# Designing a minibinder against an archaeal NUDIX hydrolase

The target is a NUDIX hydrolase from Archaea.

Target sequence: MDGKLVEVVDRTDRVVGTAPRSEVHEMGALHRAVHVWVFNREAKLFLQKRLPDKPLYPNLWESSVGKQVELNESYEEAALRGLKEELNLSFSAGLLPIKFGKTDFGDGRNRELITLFTVVHDGRIKIHTEKMAEGQFFGLYDVRELVKENKVTPSFRALFKWWGREKK

Starting binder: MSEEQKKINEKQLKLVERFKKYNQKRYNKVAESGGGEDEKKKKRKMKKLLEILEVLEFLYRHIKK

The two are predicted to dock like this:
Amino acid sequence: MDGKLVEVVDRTDRVVGTAPRSEVHEMGALHRAVHVWVFNREAKLFLQKRLPDKPLYPNLWESSVGKQVELNESYEEAALRGLKEELNLSFSAGLLPIKFGKTDFGDGRNRELITLFTVVHDGRIKIHTEKMAEGQFFGLYDVRELVKENKVTPSFRALFKWWGREKK
Amino acid sequence: MSEEQKKINEKQLKLVERFKKYNQKRYNKVAESGGGEDEKKKKRKMKKLLEILEVLEFLYRHIKK
């Protein structure tokens, strides 16, 4: 049994408690997460498609990487772990993803305080088919179409709108 | 910023610079392709390339902070 704990936080990112990962959604508890966006040479964004057997948002497209931050793990550590585990991208030569910003998200099923990182990568990404159904680079025009067609997770939709506002 | 983080940022900046040059060349080539009769397609292609350049410029400036 995976007794993993996550930290419960307030909107200012202060730890107010811990909860088992399995309970945090039922509690409606705000917890820490990272998303990483990987851009290629044409500024296309890599999206992963969730497996059909996921309990939340099966078959929807989401960020290149999405991870809950584990107890005693920094946002940066979670981003690097996610890049390695989900995309086989290692930045062990001291390369760190670049922090874009932090925002909160909630949709009644999931409440996350999200730190978004960006990274550029030149080349293909070899996915783990055990972890995601598909992986693909989308041009931002095509990402907007996915959003319009409701083919993305709610957290990605919120992040993409937020990013667009911050990018100006 | 630590020396290690500075080296990380520099590596990412160099890659973004290379991407900017690559796409600037593509933009210039489309802009100079005056032989085509379909100005609407040319404008759409240039608009997409401008967005690419804008995103790359934003990433560059953000990393450089």
């Amino acid at each position: 049994m995976d007794g993993k704990l996550v930290e419960v936080v307030d909107r200012t990112d202060r730890v107010v408690g811990t909860a088992p990962r399995s309970e945090v959604h039922e509690m409606g508890a705000l917890h820490r997460a990272v998303h990483v966006w990987v851009f290629n040479r044409e500024a296309k964004l890599f999206l992963q498609k969730r497996l059909p057997d996921k309990p939340l948002y099966p078959n929807l497209w989401e960020s290149s990487v999405g991870k809950q931050v584990e107890l005693n793990e920094s946002y940066e550590e979670a981003a690097l772990r996610g890049l390695k585990e989900e995309l086989n991208l290692s930045f062990s030569a001291g390369l760190l993803p670049i922090k874009f910003g932090k925002t909160d998200f909630g949709d009644g099923r999931n409440r996350e305080l999200i730190t978004l990182f960006t990274v550029v990568h030149d080349g293909r990404i070899k996915i783990h088919t055990e972890k995601m159904a598909e992986g693909q680079f989308f041009g931002l025009y095509d990402v907007r179409e996915l959003v319009k067609e409701n083919k993305v997770t709610p957290s990605f939709r919120a992040l993409f709108k937020w990013w667009g506002r911050e990018k100006k | 910023m630590s020396e290690e983080q500075k080296k990380i940022n520099e590596k990412q900046l160099k890659l973004v610079e290379r991407f900017k040059k690559y796409n600037q060349k593509r933009y210039n080539k489309v802009a100079e392709s005056g032989g085509g009769e379909d100005e609407k397609k040319k404008k759409r292609k240039m608009k997409k390339l401008l967005e690419i350049l804008e995103v790359l410029e934003f990433l560059y400036r953000h990393i450089k902070k």

Every structure and binding effect described here is a computed prediction, not a measurement.

## Helix 1 against the target's Arg41 and Val120

The first trial makes the change N23Q in the starting binder, which is our template, the best design so far. The predicted result is a large setback. Asn23, on the binder's first helix, hydrogen-bonds to the backbone of the target's Arg41, and Gln23 keeps that bond. On helix 2, Glu51 and Val55 lose packing against the target's Leu140 and Trp163, respectively, while Phe58 picks up Trp163. The longer side chain may shift how the binder sits, but the contacts don't explain so large a loss.

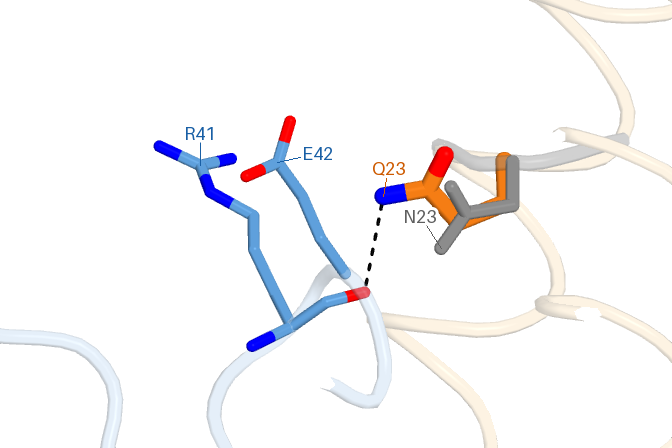
N23Q beside Arg41 and Glu42, with the old side chain in gray, the new one in orange and the target's residues in blue. Each close-up shows one of several predicted models, with close polar atoms joined by dashes; the discussion ignores those that don't recur across predictions.

L15Q produces weaker predicted binding. Leu15, also on helix 1, rests against the target's Val120, and so does Gln15. A valine side chain offers no partner to an amide, so the polar replacement probably gets less from the same contact.

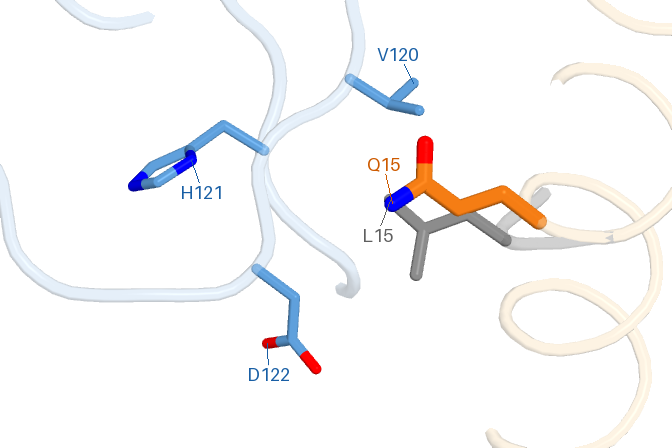
L15Q with the target's Val120, His121 and Asp122.

## Position 55 and the edges of the interface

With V16A+V55P, the complex is predicted to be looser than the template's. Ala16 only grazes the target's Val120, where Val16 packs properly. On helix 2, Val55 sits against the target's Ala43, Trp163 and Lys167, whereas Pro55 touches Ala43 and Leu140. The binder's Glu51 also loses its salt bridge to the target's Arg144. Proline tends to distort a helix, but either change could be responsible.

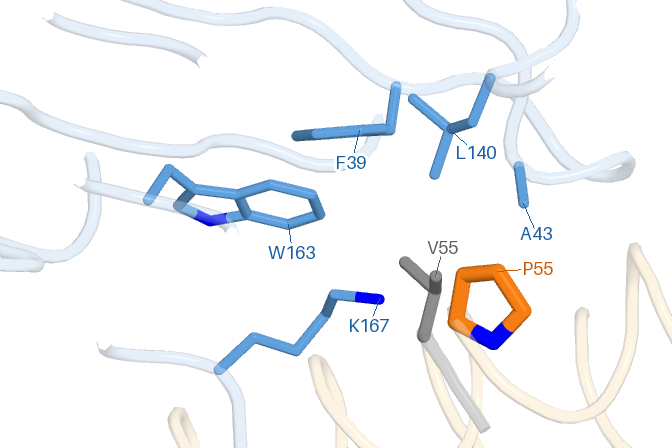
V55P among the target's Phe39, Ala43, Leu140, Trp163 and Lys167.

Following I8T+I63K, predicted binding falls sharply, and the binder has no reliable placement on the target. In the template, Ile8 lies on the target's Gly94, Leu95 and Leu96, and Ile63, near the end of helix 2, covers the target's Ile98. Both greasy side chains turn polar at once, so we cannot tell which loss matters more.

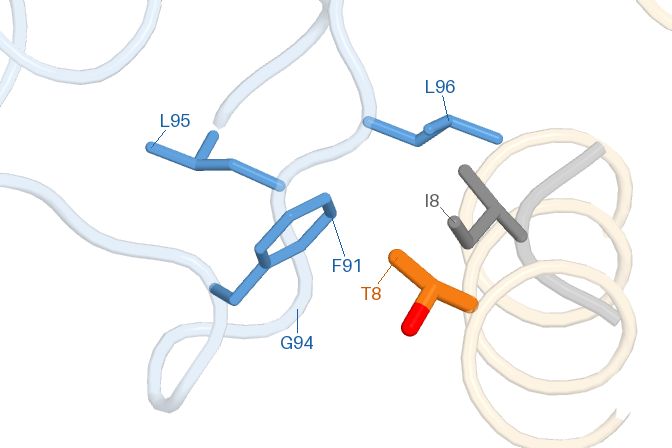
I8T near the target's Phe91, Gly94, Leu95 and Leu96.

Set against the template, the V55S variant is predicted to bind less well. Ser55 merely brushes the target's Ala43 and Leu140, giving up valine's contacts with Trp163 and Lys167. The neighboring Glu51 again loses its salt bridge to the target's Arg144. Serine seems too small to fill this spot.

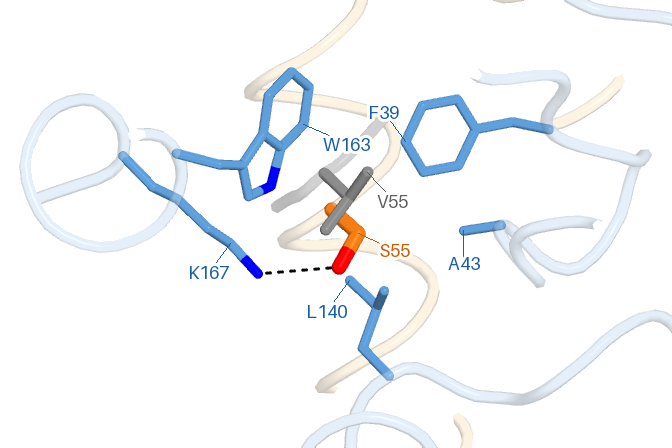
V55S with the target's Phe39, Ala43, Leu140, Trp163 and Lys167.

## Helix 1 at Val120, helix 2 at Leu140

For L15N, the prediction is a setback. Asn15 hardly reaches the target's Val120, which Leu15 packs against. Asparagine is close to leucine in shape but polar, and likely makes poor cover for a nonpolar patch.

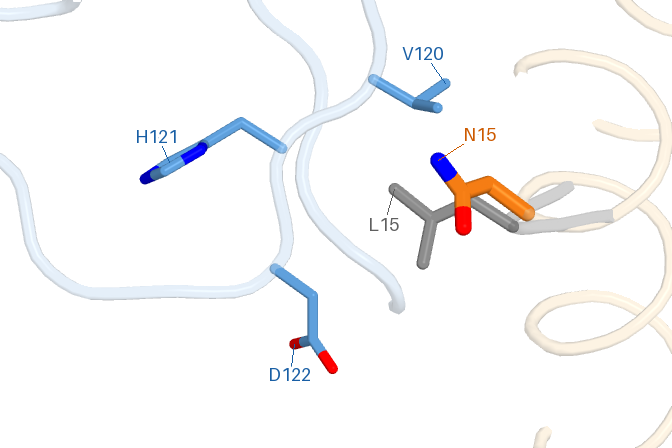
L15N beside the target's Val120, His121 and Asp122.

What L15F produces is weaker modelled binding. Phe15 keeps leucine's contact with the target's Val120 and extends to Asp122. Being hydrophobic is apparently not enough here: the ring may fit less neatly, and it probably gains little from a charged neighbor.

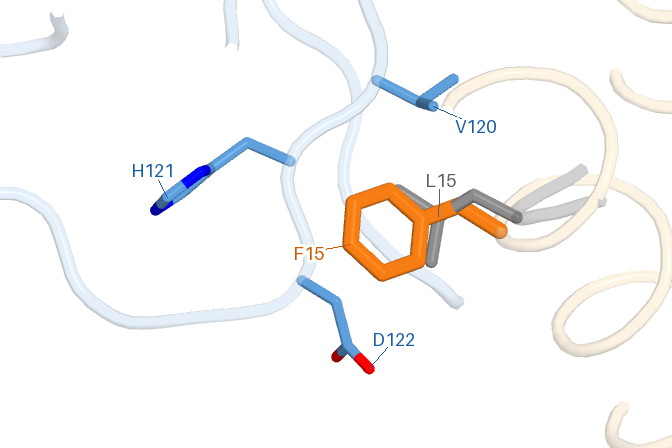
L15F with the target's Val120, His121 and Asp122.

The complex with L15K+E51A is expected to be much looser than with the template. Lys15 still touches the target's Val120, but brings a charge to where leucine sat. Ala51 makes no lasting contact, so the binder gives up Glu51's packing on the target's Leu140 and its salt bridge to Arg144. Both changes plausibly contribute.

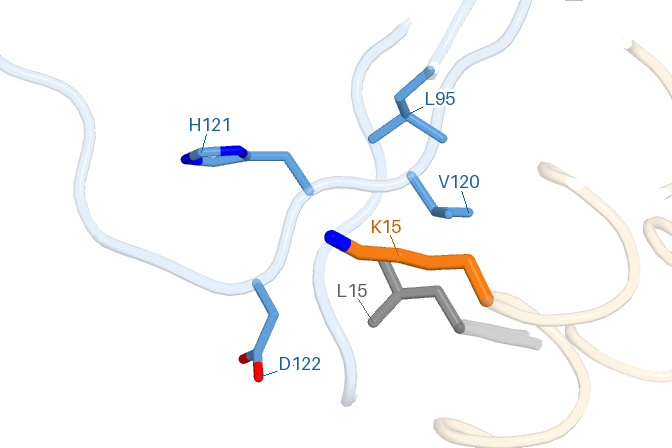
L15K near the target's Leu95, Val120, His121 and Asp122.

After V16M+V55F, computed binding is greatly reduced. Met16 meets the target's Val120 just as valine does. Phe55 spreads over the target's Phe39, Ala43, Leu140 and Trp163, but leaves Lys167. Its neighbors on helix 2 lose out: Glu51 comes off Leu140, Leu56 off Ala43 and Leu59 off Phe39. The ring may be propping the helix away from the target, though Met16 could share the blame.

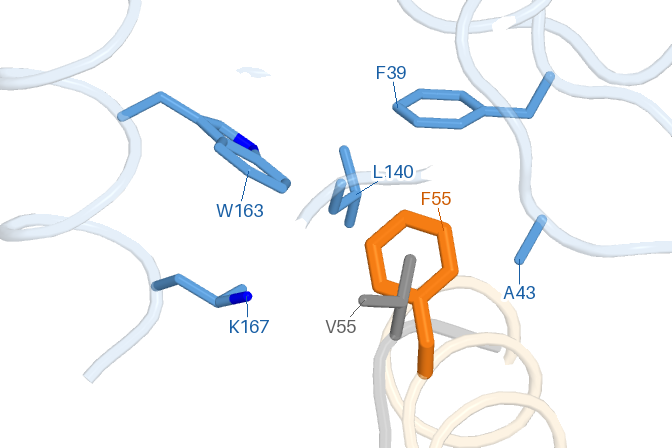
V55F among the target's Phe39, Ala43, Leu140, Trp163 and Lys167.

Compared with the template, the V55T variant is predicted to bind better. Thr55 keeps valine's contact with the target's Ala43, trades Trp163 for Leu140, and forms a hydrogen bond to Lys167, which valine can only lean on. The binder's Phe58 gains packing on the target's Trp163 and Glu166.

Threonine has valine's branched shape with one methyl replaced by a hydroxyl. That likely suits a site with nonpolar residues on one side and a lysine on the other, and serine's result suggests that the hydroxyl alone won't do. V55T joins the template.

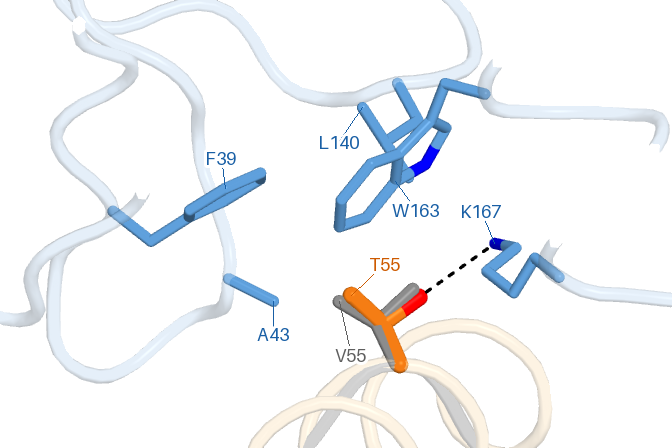
V55T with the target's Phe39, Ala43, Leu140, Trp163 and Lys167.

## Both helices around the target's Phe39 to Ala43

F19K comes out as a large predicted setback, with no dependable bound arrangement. In the template, Phe19 on helix 1 packs against the target's Asn40, Arg41, Val120 and Asp122, bridging two stretches of the chain. A thin, flexible lysine probably cannot replace that broad ring, and its charge may sit badly beside Arg41.

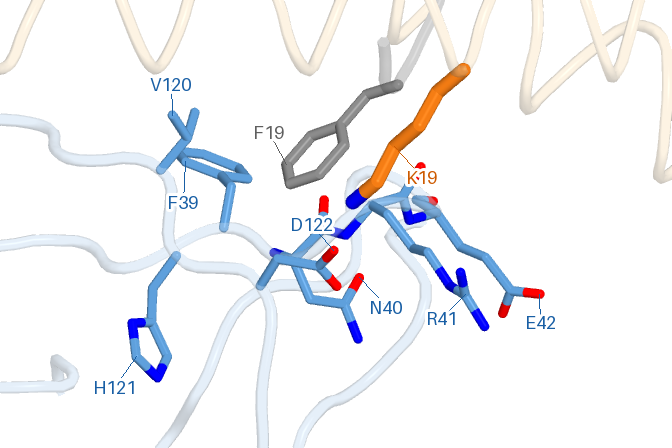
F19K laid onto the earlier design's pose, with the target's Phe39, Asn40, Arg41, Glu42, Val120, His121 and Asp122.

Q12N+N23I produces far weaker predicted binding, and again the binder's position is uncertain. The template's Gln12 hydrogen-bonds to the backbone of the target's Val120, and its Asn23 to the backbone of Arg41. Asn12 may be too short to reach, and an isoleucine side chain cannot hydrogen-bond at all. The pair may remove both anchors, but their separate costs are unknown.

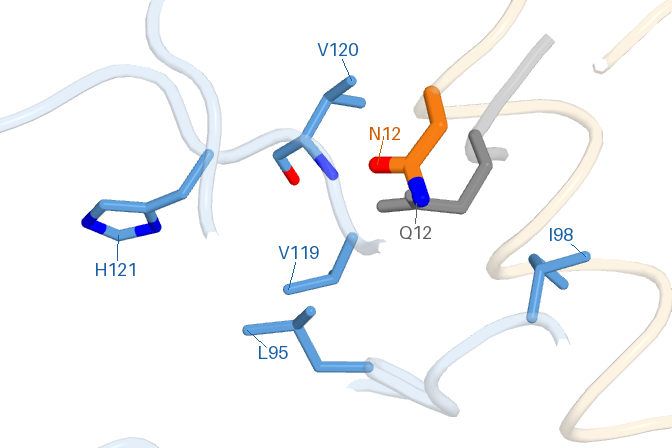
Q12N laid onto the earlier design's pose, near the target's Leu95, Ile98, Val119, Val120 and His121.

With I52V, the complex is predicted to be tighter than the template's. Val52, on helix 2, packs against the target's Glu42 and Ala43, just as Ile52 does. The only other difference is that the binder's Phe58 lets go of the target's Glu166. A smaller side chain might sit more comfortably here, but the contacts offer no clear reason for the gain. The template now carries I52V and V55T.

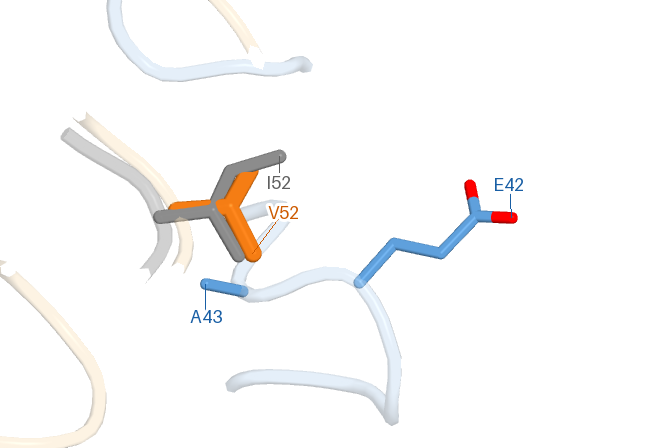
I52V beside the target's Glu42 and Ala43.

Following L59M, modelled binding is reduced. Leu59, further along helix 2, touches the target's Phe39 and Thr118, while Met59 keeps only Phe39. A new contact between the binder's Gln12 and the target's Ile98 does not make up the difference. Leucine's compact branch may fill this space better than a flexible, unbranched chain.

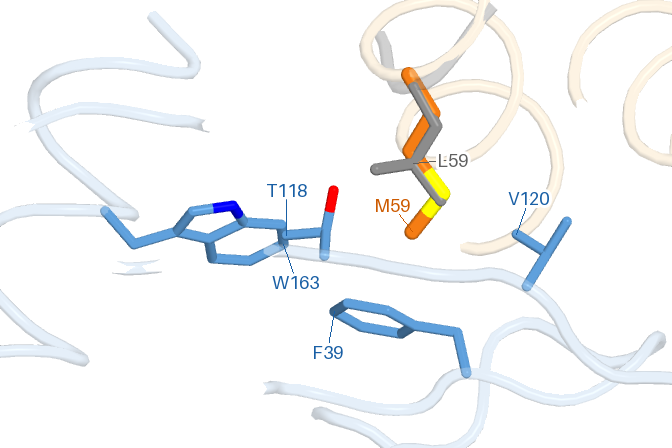
L59M with the target's Phe39, Thr118, Val120 and Trp163.

## Position 19 and the interface rim

Set against the template, F19W+H62N is about level in predicted binding. Trp19 keeps phenylalanine's contacts with the target's Asn40, Arg41, Val120 and Asp122, and adds His121. On helix 2, His62 packs on the target's Ile98, whereas Asn62 hydrogen-bonds to the backbone of Lys99.

The binder's Glu4, Gln5 and Ile8 now reach the target's Phe91, but Gln12 loses its hydrogen bond to Val120 and Leu15 loses its packing there. Gains and losses may cancel, and the template stays as it is.

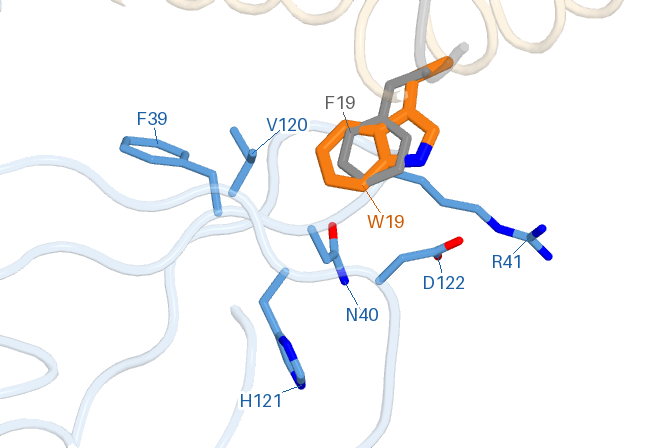
F19W among the target's Phe39, Asn40, Arg41, Val120, His121 and Asp122.

For I8S+F19W, the prediction is an improvement. Ile8, which in the current template packs only on the target's Gly94, gives way to a serine that nestles against Leu96 and hydrogen-bonds to its backbone. Trp19 has the same partners as Phe19: the target's Asn40, Arg41, Val120 and Asp122.

The start of helix 1 also engages this part of the target more closely. The binder's Gln5 bonds to the backbone of Pro97, and its Lys11 and Gln12 pack on Leu95. In exchange, Leu15 and Val16 come off the target's Val120, and Gln12 leaves Val119. A small hydroxyl side chain may let the helix approach the loop's exposed backbone, but neither change is tested alone, so the credit belongs to the pair. Both enter the template.

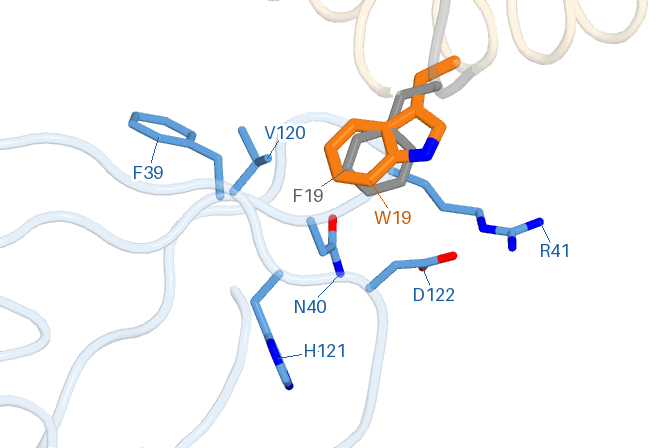
F19W with the target's Phe39, Asn40, Arg41, Val120, His121 and Asp122.

K48F leaves predicted binding essentially unaltered. Lys48, on helix 2, lies against the target's Tyr141, while Phe48 packs on the target's Lys44 instead. The binder's Ser8 also picks up the target's Leu95. Position 48 seems to swap one peripheral contact for another, and the template keeps its lysine.

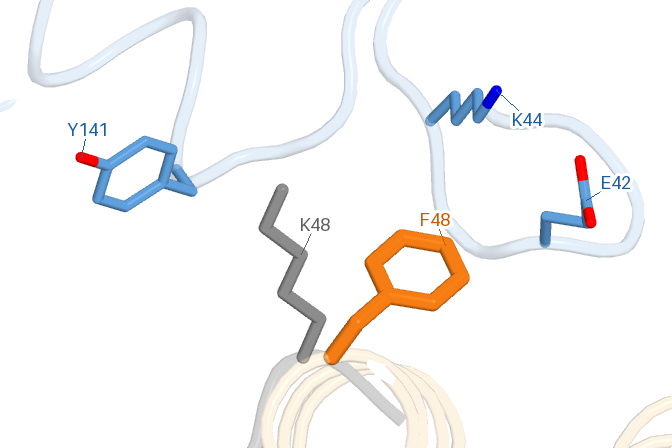
K48F near the target's Glu42, Lys44 and Tyr141.

## What this target wants from a binder

The best design carries I8S+F19W+I52V+V55T. It is predicted to bind far better than the starting binder, and its interface is modelled with confidence.

Final binder: MSEEQKKSNEKQLKLVERWKKYNQKRYNKVAESGGGEDEKKKKRKMKKLLEVLETLEFLYRHIKK

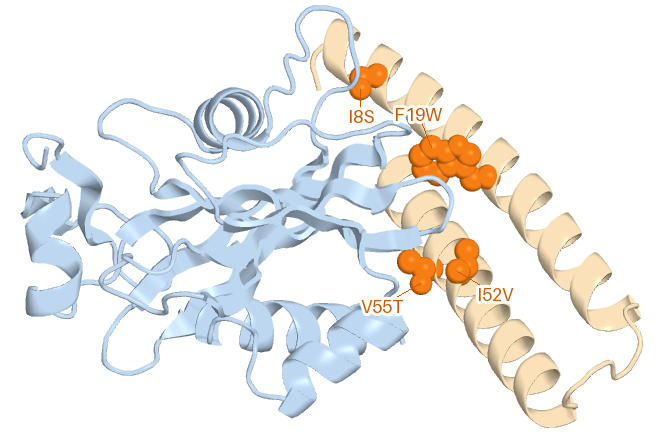
The final complex, with the target in pale blue, the binder in pale orange and the side chains that differ from the start as orange spheres.

On helix 1, the predictions favor a large aromatic residue at position 19, spanning the target's Asn40, Arg41, Val120 and Asp122. Around it, they favor polar side chains that reach the target's backbone: Gln12 at Val120, Asn23 at Arg41 and, in combination with Trp19, Ser8 at Leu96. Leucine fares best of the residues tried at position 15, although its contact with Val120 is gone in the final design.

On helix 2, they favor modest, branched side chains: Val52 against the target's Glu42 and Ala43, Thr55 between Ala43, Leu140 and Lys167, and Leu59 on Phe39. The binder's Phe58 covers the target's Phe100 and Trp163, and its His62 and Ile63 meet Ile98. Salt bridges from the binder's Arg26 to Glu42 and from its Glu51 to Arg144 remain in place, though neither is tested on its own.

The predictions argue against lysine at position 19, glutamine at 23, methionine at 59, serine at 55, and amides or phenylalanine at 15. Proline or phenylalanine at 55, alanine at 51 and lysine at 63 also look risky, though each appears only alongside another change. Overall, they favor side chains that fit closely and meet the target's polar groups over those that simply add bulk.